# An antibody Fv against USP19: side-chain changes at the interface

This site on human ubiquitin carboxyl-terminal hydrolase 19 (USP19) posed a problem of mixed chemistry. Its strands and loops placed arginines and acidic residues alongside hydrophobic side chains and exposed backbone, so a binder had to accommodate both charges while packing against the surface.

Target sequence: LAFVKNDSYEKGPDSVVVHVYVKEICRDTSRVLFREQDFTLIFQTRDGNFLRLHPGCGPHTTFRWQVKLRNLIEPEQCTFCFTASRIDICLRKRQSQRWGGLE

Starting Fv: VH: QVQLVQSGAEVKKPGSSVKVSCKASIYFFENYAISWVRQAPGQGLEWMGRIIPIWGTANYAQKFQGRVTITADKSTSTAYMELSSLRSEDTAVYYCARTYLYDSSEYYFDYWGQGTTVTVSS VL: QSVLTQPPSASGTPGQRVTISCSGSSSNIGSNYVNWYQQLPGTAPKLLIYDNNERPRGVPDRFSGSKSGTSASLAISGLQSEDEADYYCAAWDDSLSGYVFGGGIKLTVL

Here is the predicted structure of the unmutated complex.
Amino acid sequence: LAFVKNDSYEKGPDSVVVHVYVKEICRDTSRVLFREQDFTLIFQTRDGNFLRLHPGCGPHTTFRWQVKLRNLIEPEQCTFCFTASRIDICLRKRQSQRWGGLE
Amino acid sequence: QVQLVQSGAEVKKPGSSVKVSCKASIYFFENYAISWVRQAPGQGLEWMGRIIPIWGTANYAQKFQGRVTITADKSTSTAYMELSSLRSEDTAVYYCARTYLYDSSEYYFDYWGQGTTVTVSS
Amino acid sequence: QSVLTQPPSASGTPGQRVTISCSGSSSNIGSNYVNWYQQLPGTAPKLLIYDNNERPRGVPDRFSGSKSGTSASLAISGLQSEDEADYYCAAWDDSLSGYVFGGGIKLTVL
């Protein structure tokens, strides 16, 4: 179970954007899985500050972070992008309604 | 809509190899695993192995280790299964399936290809 | 020989409740989630139940799964003629380092 710094906001009526603040994500070993009411970030990282929060872990450790969502999404319309400093996840809402929070 | 479209039926001689393709219309092809499952006539389902395309590595069922090679081409969203040294008992329908894989404890096939019939005649 | 044991067949009449069993071990069902697949005649399998008791979108709530120890069950209430199919339980097996299926059970709706 990973401890990850994150925030989120609603982008228009149809989307929620989630920022996950983990640097140096290993693109070749990291992936995001979507289901109807959760997503899971599976990742490896060389971020020293992140690794210090997880004693016994290193760059080859596989971390998992799953979020149970407040409302339903359309898994096949969700996207993500790895950047140097964070992961951006865009959730497509199933219904155009305000969530008022991620979880 | 998620679709897995497999290559057409094959008729093979014993001792030869077959390579079956599985093209996915999935925006996140490399993030999910693709498994291969076969079914001999009148028989049950048998898992052969899987690949996680972003990792590029495959795991195989012990029974098929040494005879099966599973690969993926991320640029075409296509997975491949090659089975060598074919025998008559390899006659089966071969399915590819998108695999939700959190870890080994949570492992299942949420979308399946239409199947590819491989007949090995002696 | 299937790693997970299922009876070879079961039957019921429309409207009845049928329970389909699956028996495994500590290395598979006892440690890992059980999933169920439905295979209609002449078609590819379809995910019916995942993570012991969860239904994918589009699967009616008359299908339910449960797990106890090293055994699992699939229940079908309000049986319908279109439920006539083969049903497979499945799970990862830690000892074999592989995914294992039951032998399948043919459900006949009379």

All structures were predicted, and every effect on binding was a computational judgment drawn from a model's assessment of the interface, not a measurement. HC and LC mark the binder's heavy and light chains, numbered sequentially rather than by an antibody scheme. Each trial was compared with the baseline, the best design up to that point.

## Trial 1: HC L101W

HC Leu101, in CDR-H3, made a hydrogen bond through its backbone to target Arg31. Changing it to tryptophan was predicted to weaken binding greatly. The complex could no longer be modelled with confidence, so the new contacts were unknown. The bulky indole may not have fitted beside the arginine.

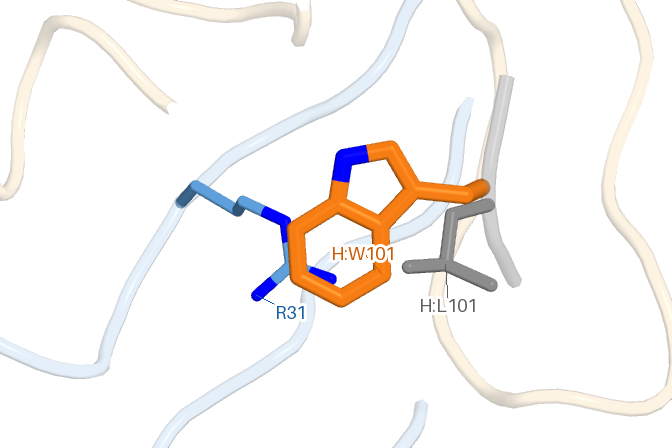
HC L101W near target Arg31, with the old side chain in gray, the new one in orange and the target residue in blue. Each close-up shows one of several predicted models, with close polar atoms joined by dashes; the text counts only contacts that most of the models share.

## Trial 2: HC I54K

Lysine replaced HC Ile54, a CDR-H2 residue that rested against target Asp28 and Arg31. The variant ranked far lower and had no reliable placement on the target. A positive charge close to target Arg31, together with the loss of a branched hydrophobic surface, was a plausible cause.

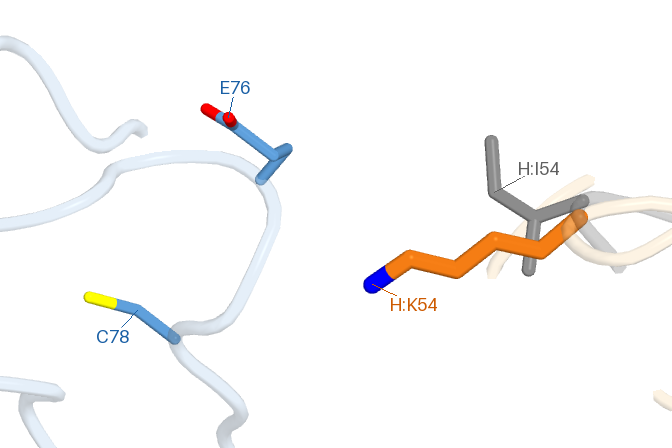
HC I54K with target Glu76 and Cys78, the old binder superimposed on the new pose.

## Trial 3: HC L101E

HC Leu101, with its backbone hydrogen bond to target Arg31, was changed to glutamate. This was predicted to strengthen binding, and the variant became the baseline. HC Glu101 kept the backbone bond, and HC Tyr102 gained contact with target Gln66. No salt bridge appeared, but a flexible acid probably suited the positive surroundings better than leucine or tryptophan.

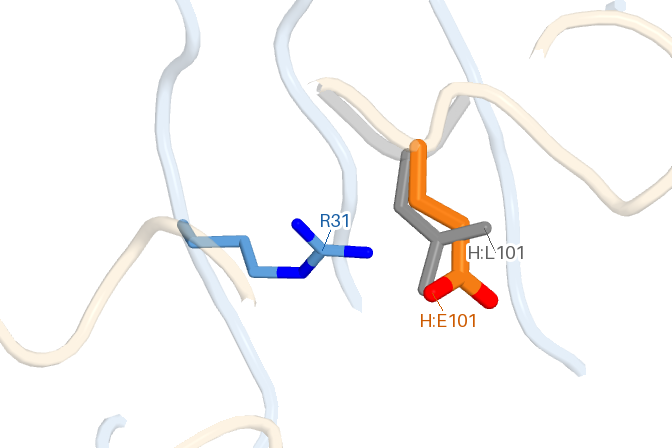
HC L101E beside target Arg31.

## Trial 4: HC I26S

Serine took the place of HC Ile26, which sat in CDR-H1 without any consistent target contact. The predicted effect was neutral, and the baseline stayed. HC Ser26 only grazed target Glu76, while HC Ile54 shifted from target Asp28 to Arg31. The side chain at this peripheral position seemed to contribute little directly.

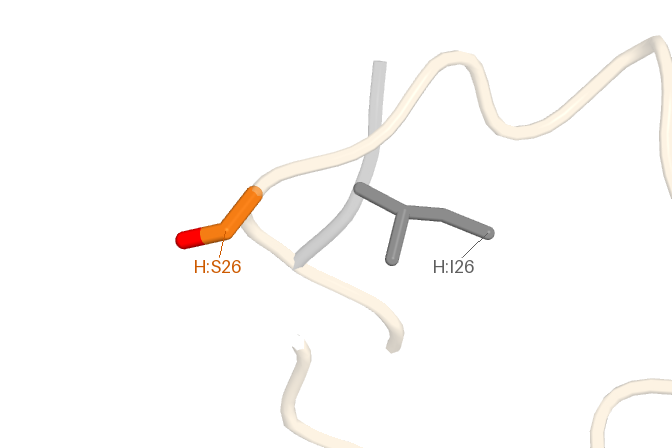
HC I26S, with no target residue near enough to be drawn.

## Trial 5: HC N31F

HC Asn31 in CDR-H1 lay against target Arg31 and Phe80, hydrogen bonding through its own backbone to the arginine and also bonding to the backbone of target Val32. Phenylalanine here was predicted to destabilize the complex and was not kept. The ring preserved the other contacts but lost the bond to target Val32. This suggested that the polar amide supplied something that hydrophobic packing could not replace.

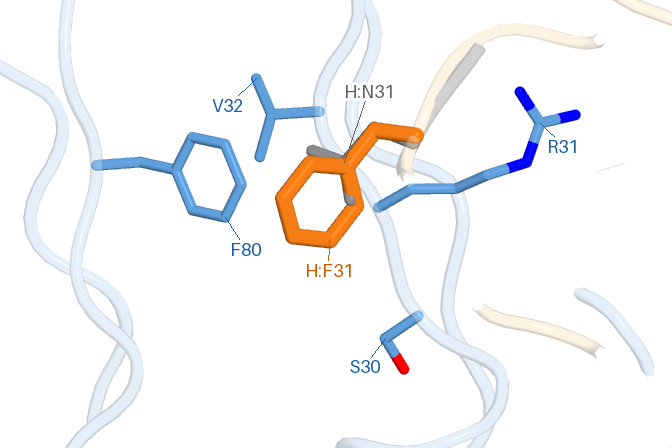
HC N31F among target Ser30, Arg31, Val32 and Phe80.

## Trial 6: HC W55T

In CDR-H2, HC Trp55 touched target Thr29 and hydrogen bonded to its backbone. With threonine in its place, the design ranked about level with the baseline, which was retained. HC Thr55 kept the packing without the bond. HC Tyr27 gained contacts along target Glu76, Gln77 and Cys78 as HC Phe28 left target Thr79 and Phe80, so gains and losses may have cancelled.

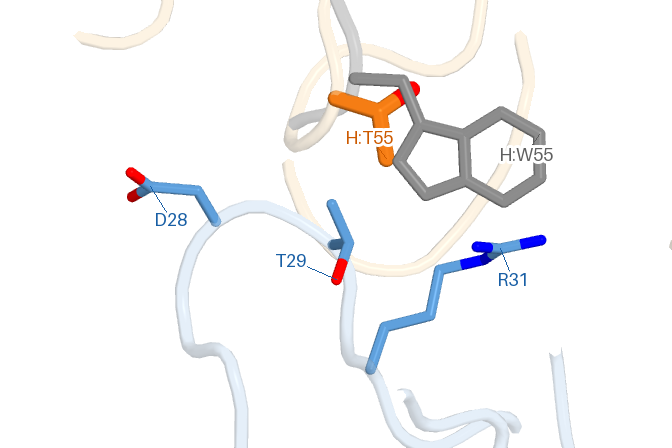
HC W55T with target Asp28, Thr29 and Arg31.

## Trial 7: HC I26G

HC Ile26, still without a steady partner on the target, was changed to glycine. The variant ranked slightly higher and was carried forward. HC Gly26 scarcely reached target Glu76, but neighboring HC Tyr27 now packed against that residue. Since serine had made no clear difference, the small gain may have come from glycine's backbone freedom letting CDR-H1 settle.

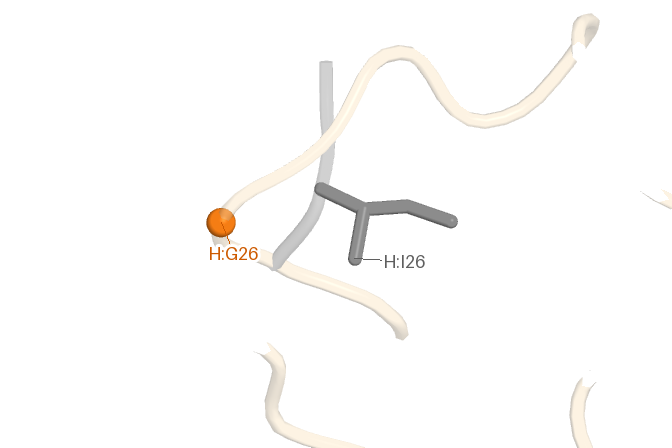
HC I26G, with the old binder overlaid on the new pose and no target residue close enough to show.

## Trial 8: HC F28W

In the baseline, HC Phe28 of CDR-H1 lay along target Gln77, Cys78 and Thr79. The predicted effect of changing it to tryptophan was negative. HC Trp28 met target Thr79 and Phe80 instead, and HC Tyr27 lost contact with target Glu76. The fused rings were probably too large for the original seat and displaced the loop.

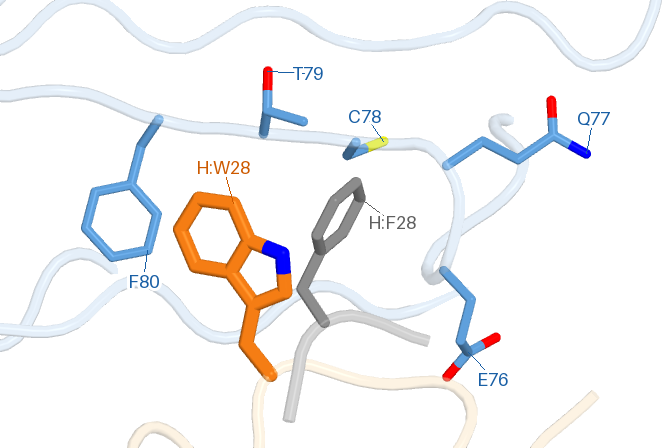
HC F28W with the target stretch from Glu76 to Phe80.

## Trial 9: HC F28H

Histidine was substituted for the same HC Phe28, which covered target Gln77 through Thr79. Predicted binding was essentially unchanged, so the baseline stood. HC His28 touched target Gln77 and Thr79, and HC Asn31 gained a hydrogen bond to the backbone of target Cys78. A smaller, more polar ring apparently did much the same job as phenylalanine.

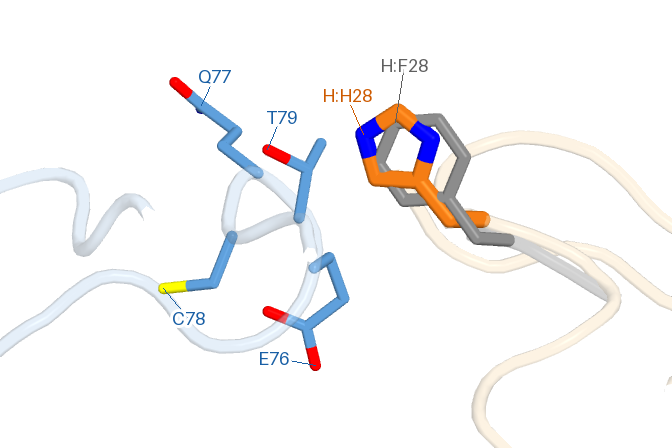
HC F28H beside target Glu76, Gln77, Cys78 and Thr79.

## Trial 10: LC D51W

LC Asp51 in CDR-L2 formed a salt bridge with target Arg35. Its replacement by tryptophan was predicted to destabilize the complex severely, and no trustworthy pose emerged. The change removed a countercharge and added bulk near an arginine also held by HC Glu106 and HC Tyr108. Either effect could have been responsible.

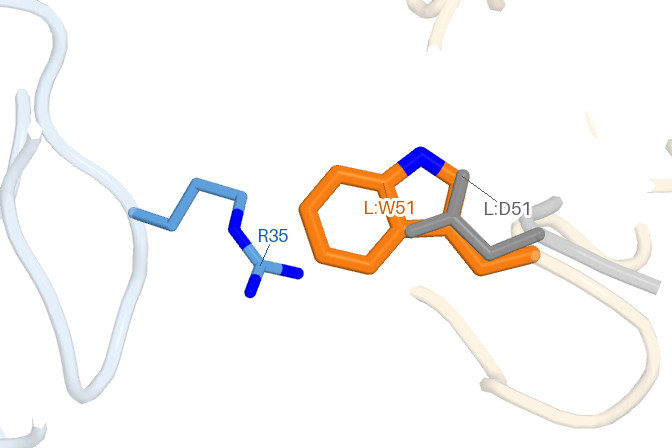
LC D51W near target Arg35.

## Trial 11: HC F28Y

HC Phe28, packed against target Gln77, Cys78 and Thr79, was changed to tyrosine. The predicted effect was positive, making this the new baseline. HC Tyr28 kept the same partners, HC Asn31 bonded to the backbone of target Cys78, and HC Trp55 moved its hydrogen bond from the backbone of target Thr29 to that of Ser30.

Histidine had produced those shifts too, so they did not fully explain the gain. Tyrosine may have combined phenylalanine's fit with a more polar edge, although its hydroxyl had no evident bonding partner.

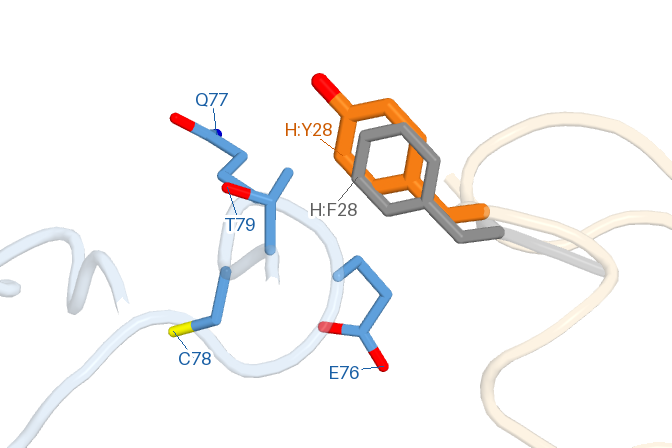
HC F28Y alongside target Glu76, Gln77, Cys78 and Thr79.

## Trial 12: HC I52W

Tryptophan replaced HC Ile52, a CDR-H2 residue that leaned on target Arg31. This design ranked far below the baseline. HC Trp52 still touched the arginine, but HC Tyr27 lost target Glu76, and HC Tyr28 lost target Gln77 and Cys78. The extra volume likely shifted the Fv and loosened CDR-H1.

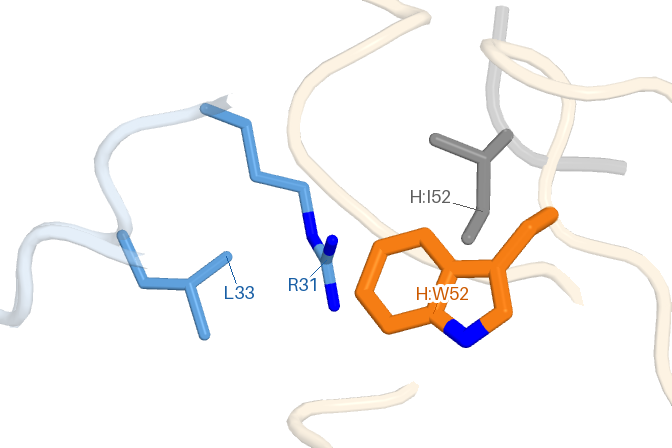
HC I52W with target Arg31 and Leu33.

## Trial 13: HC Y100Q

HC Tyr100 in CDR-H3 sat against target Leu33 and Arg35. A change to glutamine was predicted to weaken binding sharply and was dropped. HC Gln100 made only glancing contact with target Leu33, Phe34 and Arg35, and the CDR-H1 contacts rearranged. The broad ring had presumably covered the leucine and arginine in a way that a slender amide could not.

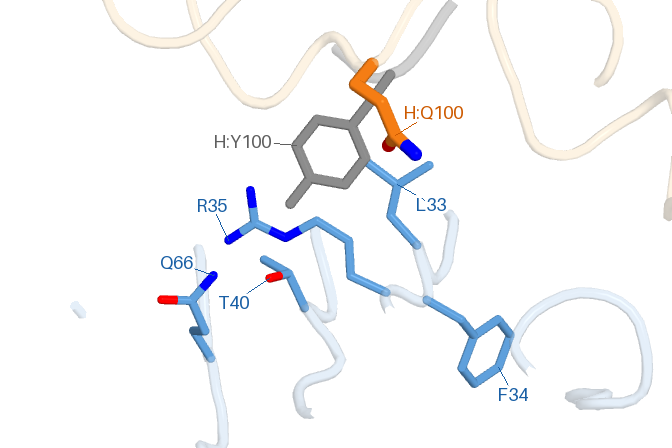
HC Y100Q among target Leu33, Phe34, Arg35, Thr40 and Gln66.

## Trial 14: HC Y102N

Asparagine replaced HC Tyr102 of CDR-H3, which contacted target Thr40 and Arg64 and bonded to the latter through its backbone. The ranking hardly moved, and the change was not adopted. HC Asn102 packed against target Leu33 and Thr40 and hydrogen bonded to target Thr40 and Arg64. These polar contacts may have made up for the missing ring.

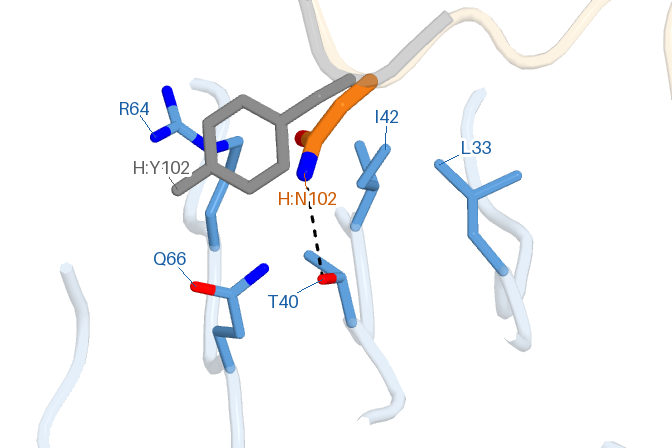
HC Y102N with target Leu33, Thr40, Ile42, Arg64 and Gln66.

## HC I26G, F28Y and L101E together

The best design was the baseline from trial 11. It carried these three changes, ranked far higher than the start and had a confidently predicted interface.

Final Fv: VH: QVQLVQSGAEVKKPGSSVKVSCKASGYYFENYAISWVRQAPGQGLEWMGRIIPIWGTANYAQKFQGRVTITADKSTSTAYMELSSLRSEDTAVYYCARTYEYDSSEYYFDYWGQGTTVTVSS VL: QSVLTQPPSASGTPGQRVTISCSGSSSNIGSNYVNWYQQLPGTAPKLLIYDNNERPRGVPDRFSGSKSGTSASLAISGLQSEDEADYYCAAWDDSLSGYVFGGGIKLTVL

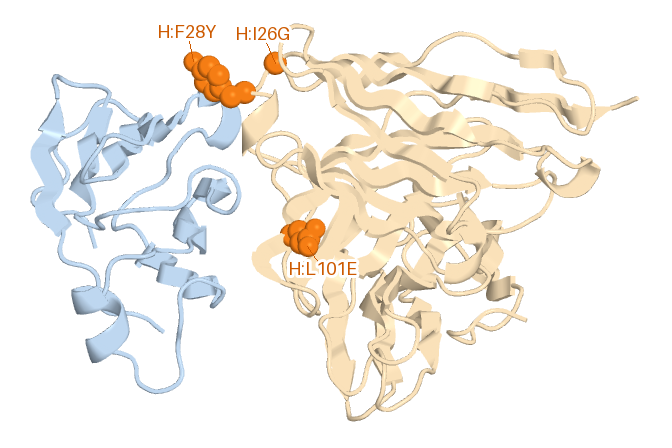
The whole final complex, with the target in pale blue, the binder in pale orange and the changes HC I26G, F28Y and L101E as orange spheres.

## What the predictions favored at this site

Two target arginines organized much of the modelled interface. Around target Arg35, the predictions favored an acid at LC 51 and an aromatic ring at HC 100, supported by HC Glu106 and HC Tyr108, which were not varied. Around target Arg31, they favored compact hydrophobic residues at HC 52 and HC 54, and glutamate at HC 101.

Along target Glu76 to Thr79, where the untested HC Arg98 supplied a salt bridge, the preference was for a single aromatic ring at HC 28, with tyrosine best. A hydrogen-bonding amide was favored at HC 31, and glycine slightly so at HC 26. HC 55 and HC 102 tolerated smaller polar residues.

The predictions argued against lysine at HC 54, phenylalanine at HC 31 and loss of the ring at HC 100. They also argued against excess bulk, since tryptophan ranked lower wherever it was introduced: at HC 28, HC 52, HC 101 and LC 51.